# Editing a nanobody against a GIY-YIG nuclease family protein

The binder covered a patch of strands on a GIY-YIG nuclease family protein from Hyphomicrobiales, along with a neighboring helix and several loops. The surface mixed aromatic and aliphatic side chains with a few acidic ones. All structures and binding changes here were computed, and none was measured in the lab.

Target sequence: MQLFAPQDRYTKRDAYPLNHYGAGPFCKFKISNRINESGVYVFVIGDAVHYIGECANLSKRFNMGYGNISPKNCYKGGQETNCRVNNLVCEAATAGREIALWFLSTADYKTIELTLRAANRTAWNRI

Starting nanobody: QVQLVESGGGLVQPGGSLRLSCAASGFTFRKRLMSWVRQAPGEGFEWVSSIFAGNLTADGDSAKGRFTTSRDDAKNTLYLQMSNLQPEDTGVYYCATYYVTLGDDYSYSWGQGTQVTVSS

Co-folded model of the target and the binder:
């Protein structure tokens, strides 16, 4: 997992402030690009659930979103949630914590994600 | 290698109950999301339920109010307690796990299945 600083590469960085998570830390990460299914994904560190999310396409959500932050997304008006999730993953990996990614492939992912969040309050999803 | 072996299926009358088991080996069971899926004769696969760490479960429409999913991490075993079974519940029941890494690795593993038949 490679550290990087996309906030330093934004050509309009002097015109906009960073968002709350735009200073990093940031890491590049990916999953297999063959996983093109909708569903619910769960990050587990140790034996505890830390983040629950949903997607229409898992590999796109991770490889074009969470795992590769664009320079624009680090600034006000960008995708702040992508930065927040990347920061959390990067901090766990840098601390040497094992991250397991569980996936439930389902077309009913929005309903199931809401049910799981209600039953399991994670620090990542609440911040 | 991952091995999943389902058991506990059989013939039962409508309104009856069965408890399915899935014995798992070849991976760290307590860290995996485990799922039950089923296939009725001549139909595609239907998701029944999943269980996450700490007994957090998600149920499909067919399971709500009738089926209870549990796990025993000390015995590496997944369970499905089925009650008030109806003919529509007839099918082969599989346990499954879908594992994805931060990297290129993933696996989706299924057992051989166990037959459940609900008939008068």
């Amino acid at each position: 997992m490679q550290l990087f600083a996309p906030q330093d590469r934004y050509t309009k960085r002097d015109a906009y402030p960073l968002n709350h998570y735009g200073a990093g830390p940031f890491c590049k990460f990916k999953i297999s690009n063959r996983i093109n299914e909708s569903g619910v994904y769960v990050f587990v560190i140790g034996d505890a659930v830390h983040y629950i999310g949903e997607c229409a396409n898992l590999s796109k959500r991770f490889n074009m979103g969470y795992g590769n932050i664009s320079p624009k997304n680090c600034y006000k008006g960008g995708q702040e949630t992508n930065c927040r999730v990347n920061n959390l993953v990067c901090e766990a990996a840098t601390a040497g914590r094992e991250i397991a990614l569980w996936f439930l492939s389902t077309a009913d992912y929005k309903t199931i994600e809401l049910t799981l969040r209600a039953a399991n309050r994670t620090a990542w999803n609440r911040i | 290698q991952v091995q999943l072996v389902e058991s506990g299926g059989g013939l039962v009358q409508p309104g009856g109950s069965l408890r399915l088991s899935c014995a798992a080996s070849g991976f760290t069971f307590r860290k995996r999301l485990m799922s039950w899926v089923r296939q009725a004769p001549g139909e595609g696969f239907e998701w029944v339920s999943s269980i996450f760490a700490g007994n957090l479960t998600a149920d499909g429409d067919s399971a709500k109010g009738r089926f209870t999913t549990s796990r025993d991490d000390a015995k590496n075993t997944l369970y499905l307690q089925m009650s008030n079974l109806q003919p529509e519940d007839t099918g082969v029941y599989y346990c499954a796990t879908y594992y994805v890494t931060l990297g290129d690795d993933y696996s989706y593993s299924w057992g051989q299945g166990t037959q459940v038949t609900v008939s008068s």

Numbering runs sequentially along each chain, without an antibody scheme. Initially, CDR1 reached the target's D47, E98 and W102, CDR2 lay against its W102 and the helix around L116, and CDR3 ran along its L101 and residues 29–35. Each variant was made from the parent sequence, meaning the best design up to then.

## 1. V100→Y/D104→N

In CDR3, V100 packed against the target's I31, I35 and L101 and paired with the L101 backbone, while D104 grazed its K30 and S32. The variant showed reduced predicted binding. The pose shifted, and Y100 touched the target's I35 and F103 without the backbone pairing. Tyrosine may have been too bulky, though the lost charge could also have mattered.

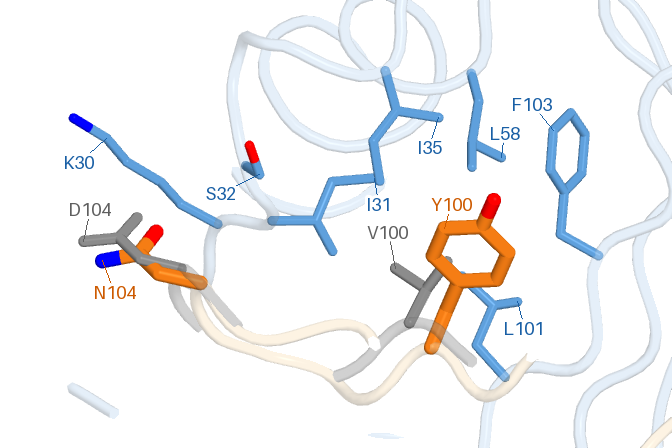
V100→Y/D104→N near target I31, I35 and L101, with old side chains gray, new ones orange and target residues blue. Here and below, any dashes link polar atoms that lie close in one sampled model; the text goes by what most predictions agree on, which may be fewer bonds.

## 2. L102→F

L102, in CDR3, rested on the target's F29 and I99. Given phenylalanine, the binder was predicted to bind far better, and this became the parent sequence. The ring kept both partners and added the target's M1, F43, F62 and L101, apparently filling a hydrophobic pocket more completely.

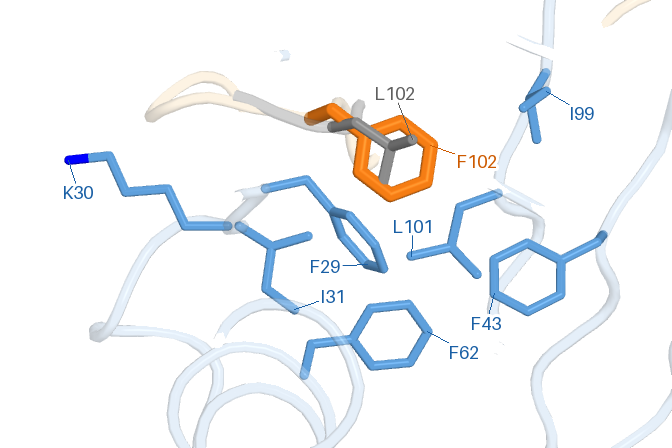
L102→F among target F29, F43, F62, I99 and L101.

## 3. N55→D

N55, in CDR2, had no steady target contact. The prediction placed this variant below the parent sequence. D55 found no partner either, and the binder's K31 lost its salt bridge to target E98. The contacts did not explain how one change led to the other.

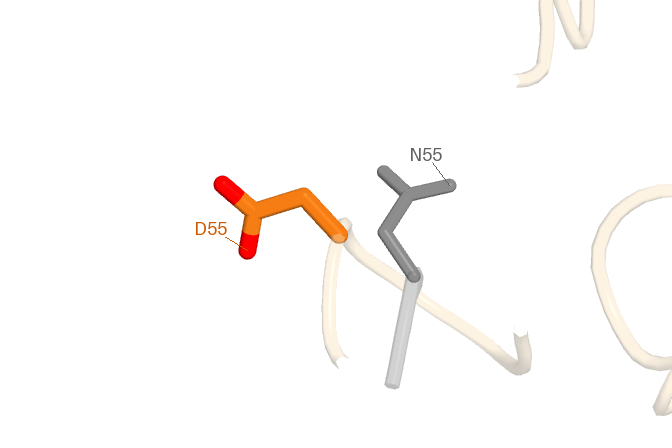
N55→D, with no target residue close enough to draw.

## 4. L56→F/G103→R

L56 in CDR2 lay on the target's L116 and N120, and G103 in CDR3 made backbone hydrogen bonds with its K30 and S32. Together, these edits tended to worsen modelled binding. F56 traded target L116 for A119, while R103 held no steady contact. Glycine may have permitted a close backbone approach that arginine could not, but neither edit was tested alone.

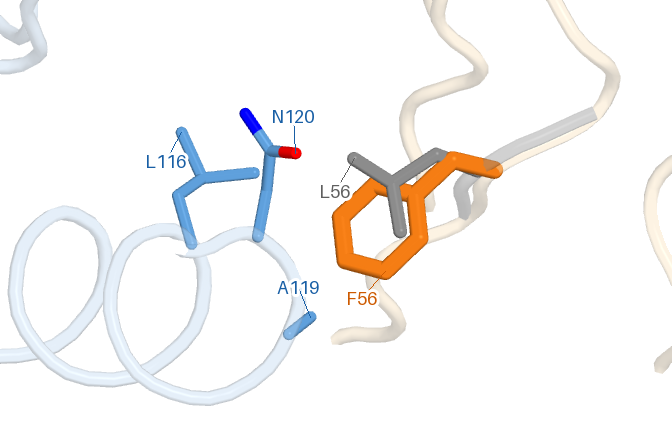
L56→F near target L116, A119 and N120, with the old binder laid onto the new pose.

## 5. S50→R/G103→S

S50 in CDR2 sat against the target's L104, and G103 hydrogen-bonded to the backbone of target K30 and S32. Under these edits, the predicted interface became much weaker. No reliable binding arrangement emerged. A large charged group beside leucine, or the loss of glycine, could have been responsible.

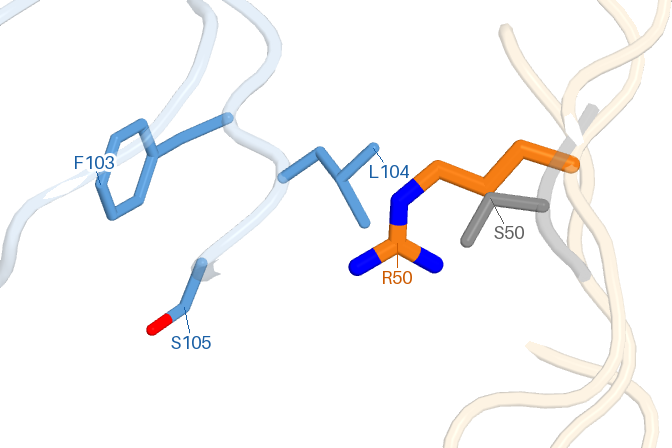
S50→R beside target F103, L104 and S105.

## 6. Y99→R

Y99, in CDR3, made no lasting contact with the target. The variant showed sharply reduced predicted binding. R99 reached the target's W102, while the binder's Y98 lost target S105 and its F102 exchanged target L101 for V89. These modest changes did not account for so large a drop.

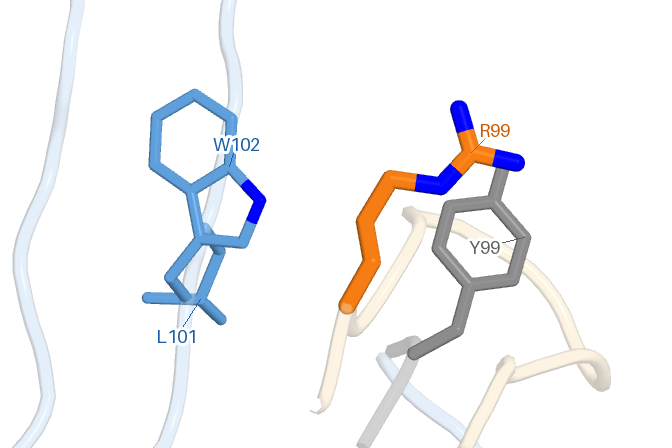
Y99→R next to target L101 and W102.

## 7. L33→N/Y98→N/Y106→R

L33 in CDR1 touched the target's W102 and L104. In CDR3, Y98 hydrogen-bonded to target E37 and packed on F103 and S105, while Y106 covered target S32, R34 and I35. With all three replaced, the binder was expected to bind far worse. Its placement became uncertain, plausibly because polar side chains had replaced so much nonpolar packing surface.

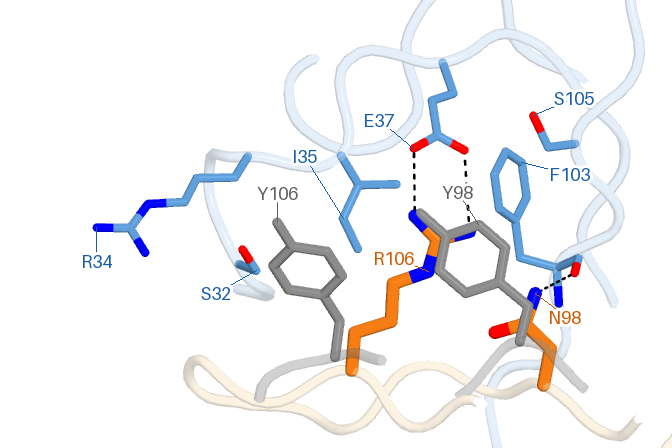
Y98→N/Y106→R near target R34, I35, E37 and F103.

## 8. K31→R

K31, in CDR1, formed a salt bridge with target E98 and a backbone hydrogen bond to target W102. The prediction put arginine below the parent sequence. R31 kept both interactions and added a salt bridge to target D47, but the binder lost packing on target V44, L101 and S105. The extra ion pair may not have repaid those losses.

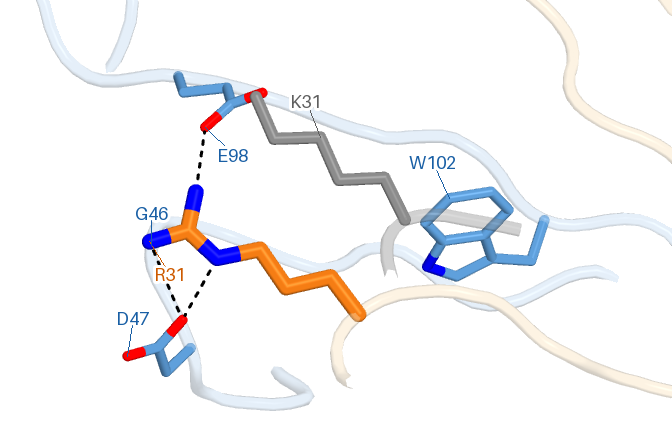
K31→R near target D47, E98 and W102.

## 9. R30→S

R30, also in CDR1, formed a salt bridge with target D47. Serine here worsened modelled binding greatly. Short and uncharged, S30 made no steady contact, which suggested that the ion pair helped anchor this parent sequence.

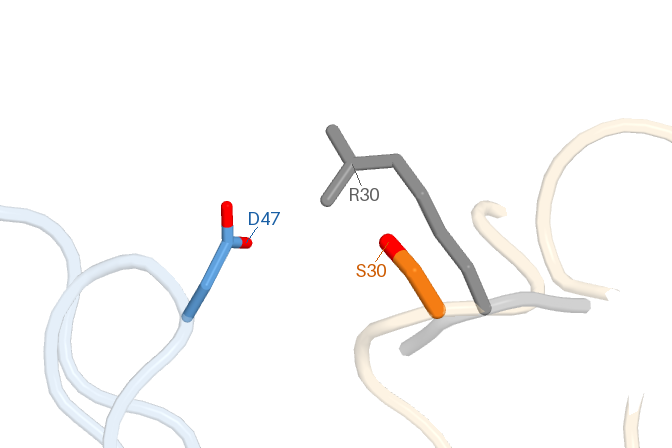
R30→S beside target D47.

## 10. F29→V/Y98→I/F102→L

The binder's F29, in CDR1, had no steady contact. Y98 engaged target E37, F103 and S105, and F102 occupied the hydrophobic pocket. Under these edits, the computed interface became far weaker. I98 stayed on target F103 but lost the E37 hydrogen bond, and L102 reached only target M1, F29 and I99. Judging from variant 2, returning to leucine probably explained part of the loss.

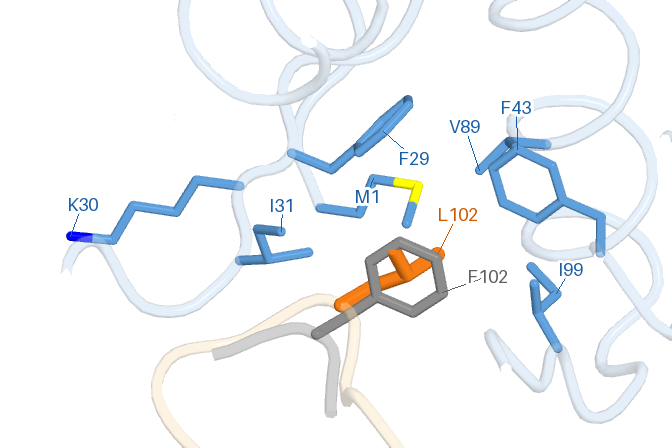
F102→L among target M1, F29, F43 and I99.

## 11. F52→L/Y106→T

F52 in CDR2 spanned the target's V42, W102, L104 and L116, and Y106 lay over its S32, R34 and I35. The variant showed greatly reduced predicted binding. L52 touched only target V42 and V49, and T106 only I35. Both smaller side chains covered less surface, so either could have contributed.

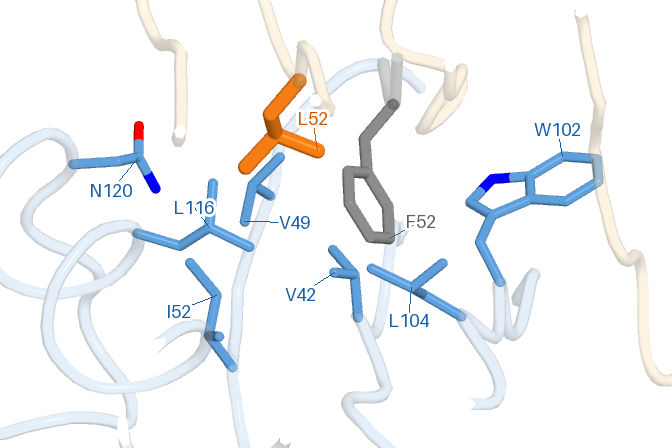
F52→L near target V42, V49, W102 and L116.

## 12. L33→F/N55→D

L33 rested on target W102 and L104, while N55 had no steady partner. Given both edits, the binder was predicted to bind better, and both entered the parent sequence. The pose shifted, F33 packed on target V42, W102 and L116, and the binder's K31 gained a salt bridge to target D47. D55 still had no steady contact and had fared worse alone, so the larger ring was the likelier cause.

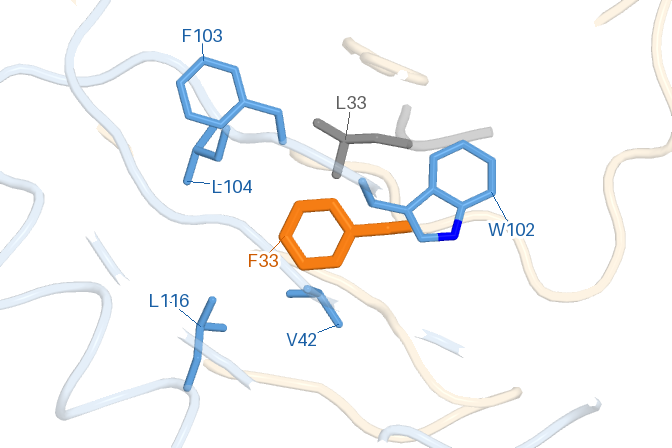
L33→F among target V42, W102, L104 and L116.

## 13. R32→F/Y98→S/Y99→V

In the new pose, R32 in CDR1 touched target W102, Y98 engaged target E37, F103 and S105, and Y99 lay on target A100 and W102. The prediction placed this variant far below the parent sequence. It yielded no trustworthy pose. Removing adjacent tyrosines may have undermined CDR3, although the position 32 edit could not be ruled out.

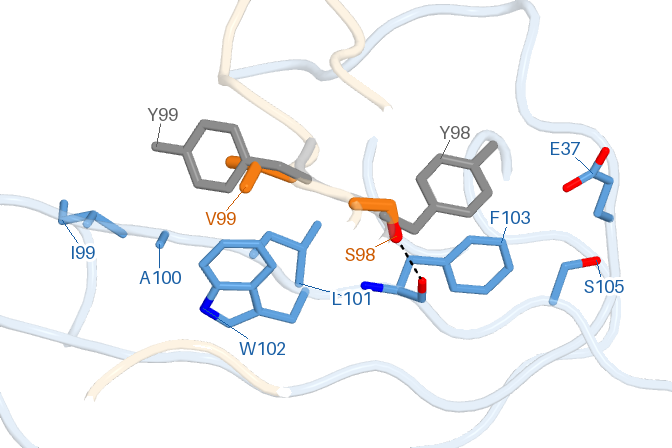
Y98→S/Y99→V near target E37, A100, W102 and F103.

## 14. A53→V

A53, in CDR2, now had no steady target contact. Valine left modelled binding about the same and was not kept. It reached target V44, D47 and A48, while the binder's L56 lost target A123, so gain and loss may have cancelled.

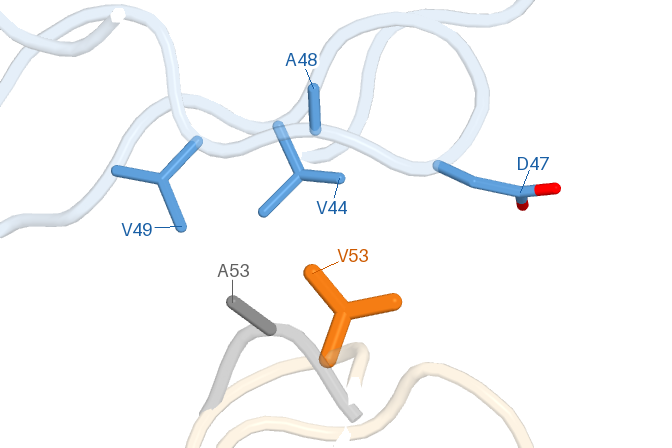
A53→V beside target V44, D47 and A48.

## 15. Y99→R

Unlike in variant 6, Y99 now packed on target A100 and W102. Under this edit, the predicted interface became neither clearly stronger nor weaker, and the parent sequence stayed. R99 retained the contact with target W102. Since the same edit had been costly earlier, its effect seemed to depend on the surrounding sequence and pose.

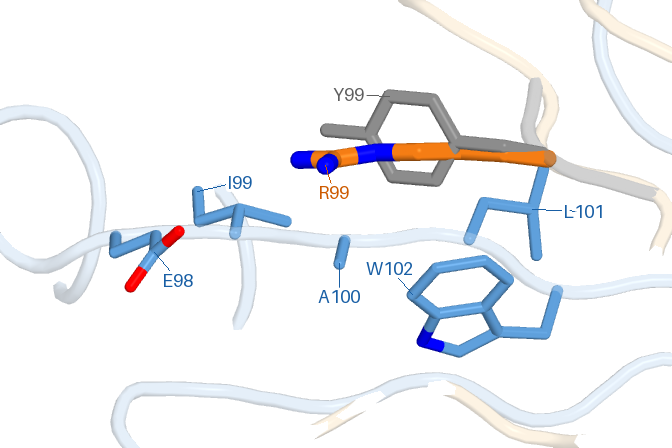
Y99→R near target E98, A100 and W102.

## 16. R32→L/Y99→R/T101→S

R32 and Y99 both touched target W102, Y99 also met target A100, and T101 in CDR3 brushed target K30 and I31. The variant showed improved predicted binding, and all three edits were kept. L32 stayed on target W102, S101 remained peripheral, and R99 now formed a salt bridge with target E98. Arginine alone had made little difference, so at least one companion edit seemed necessary. Removing the positive charge at position 32 may have helped R99 settle nearby.

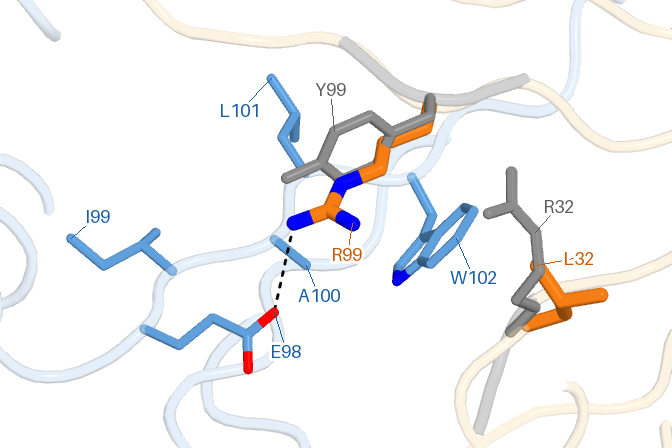
R32→L/Y99→R near target E98 and W102.

## What the predictions favor on this target

Variant 16 was the best overall, carrying R32→L/L33→F/N55→D/Y99→R/T101→S/L102→F. It was predicted to bind far better than the start, with a confidently modelled interface.

Final nanobody: QVQLVESGGGLVQPGGSLRLSCAASGFTFRKLFMSWVRQAPGEGFEWVSSIFAGDLTADGDSAKGRFTTSRDDAKNTLYLQMSNLQPEDTGVYYCATYRVSFGDDYSYSWGQGTQVTVSS

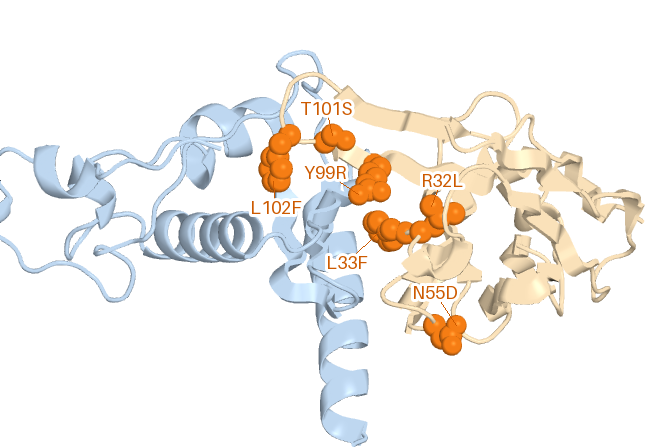
The whole final complex, with the target pale blue, the binder pale orange and side chains that differ from the start as orange spheres.

The predictions favored aromatic bulk at specific sites. The clearest was binder F102, in the pocket around target F29 and I99. Binder F33 covered target W102 and L104, while F52 and framework W47 lay against the helix bearing target L116. Binder Y98 offered a ring to target F103 and a hydrogen bond to E37, and Y106 covered target I35. Compact V100 and G103 in CDR3 made backbone bonds with target L101, K30 and S32.

Positive side chains suited the acidic residues, with binder K31 and R99 finally pairing with target E98. Binder R30 mattered in an earlier parent sequence, although its bridge to target D47 was absent from the final model.

The predictions argued against shrinking the interface aromatics or enlarging binder positions 100 and 103, though much of that evidence came from combined edits. They also gave no reason to add contacts for their own sake, since neither an extra salt bridge at binder position 31 nor extra packing at 53 improved the design.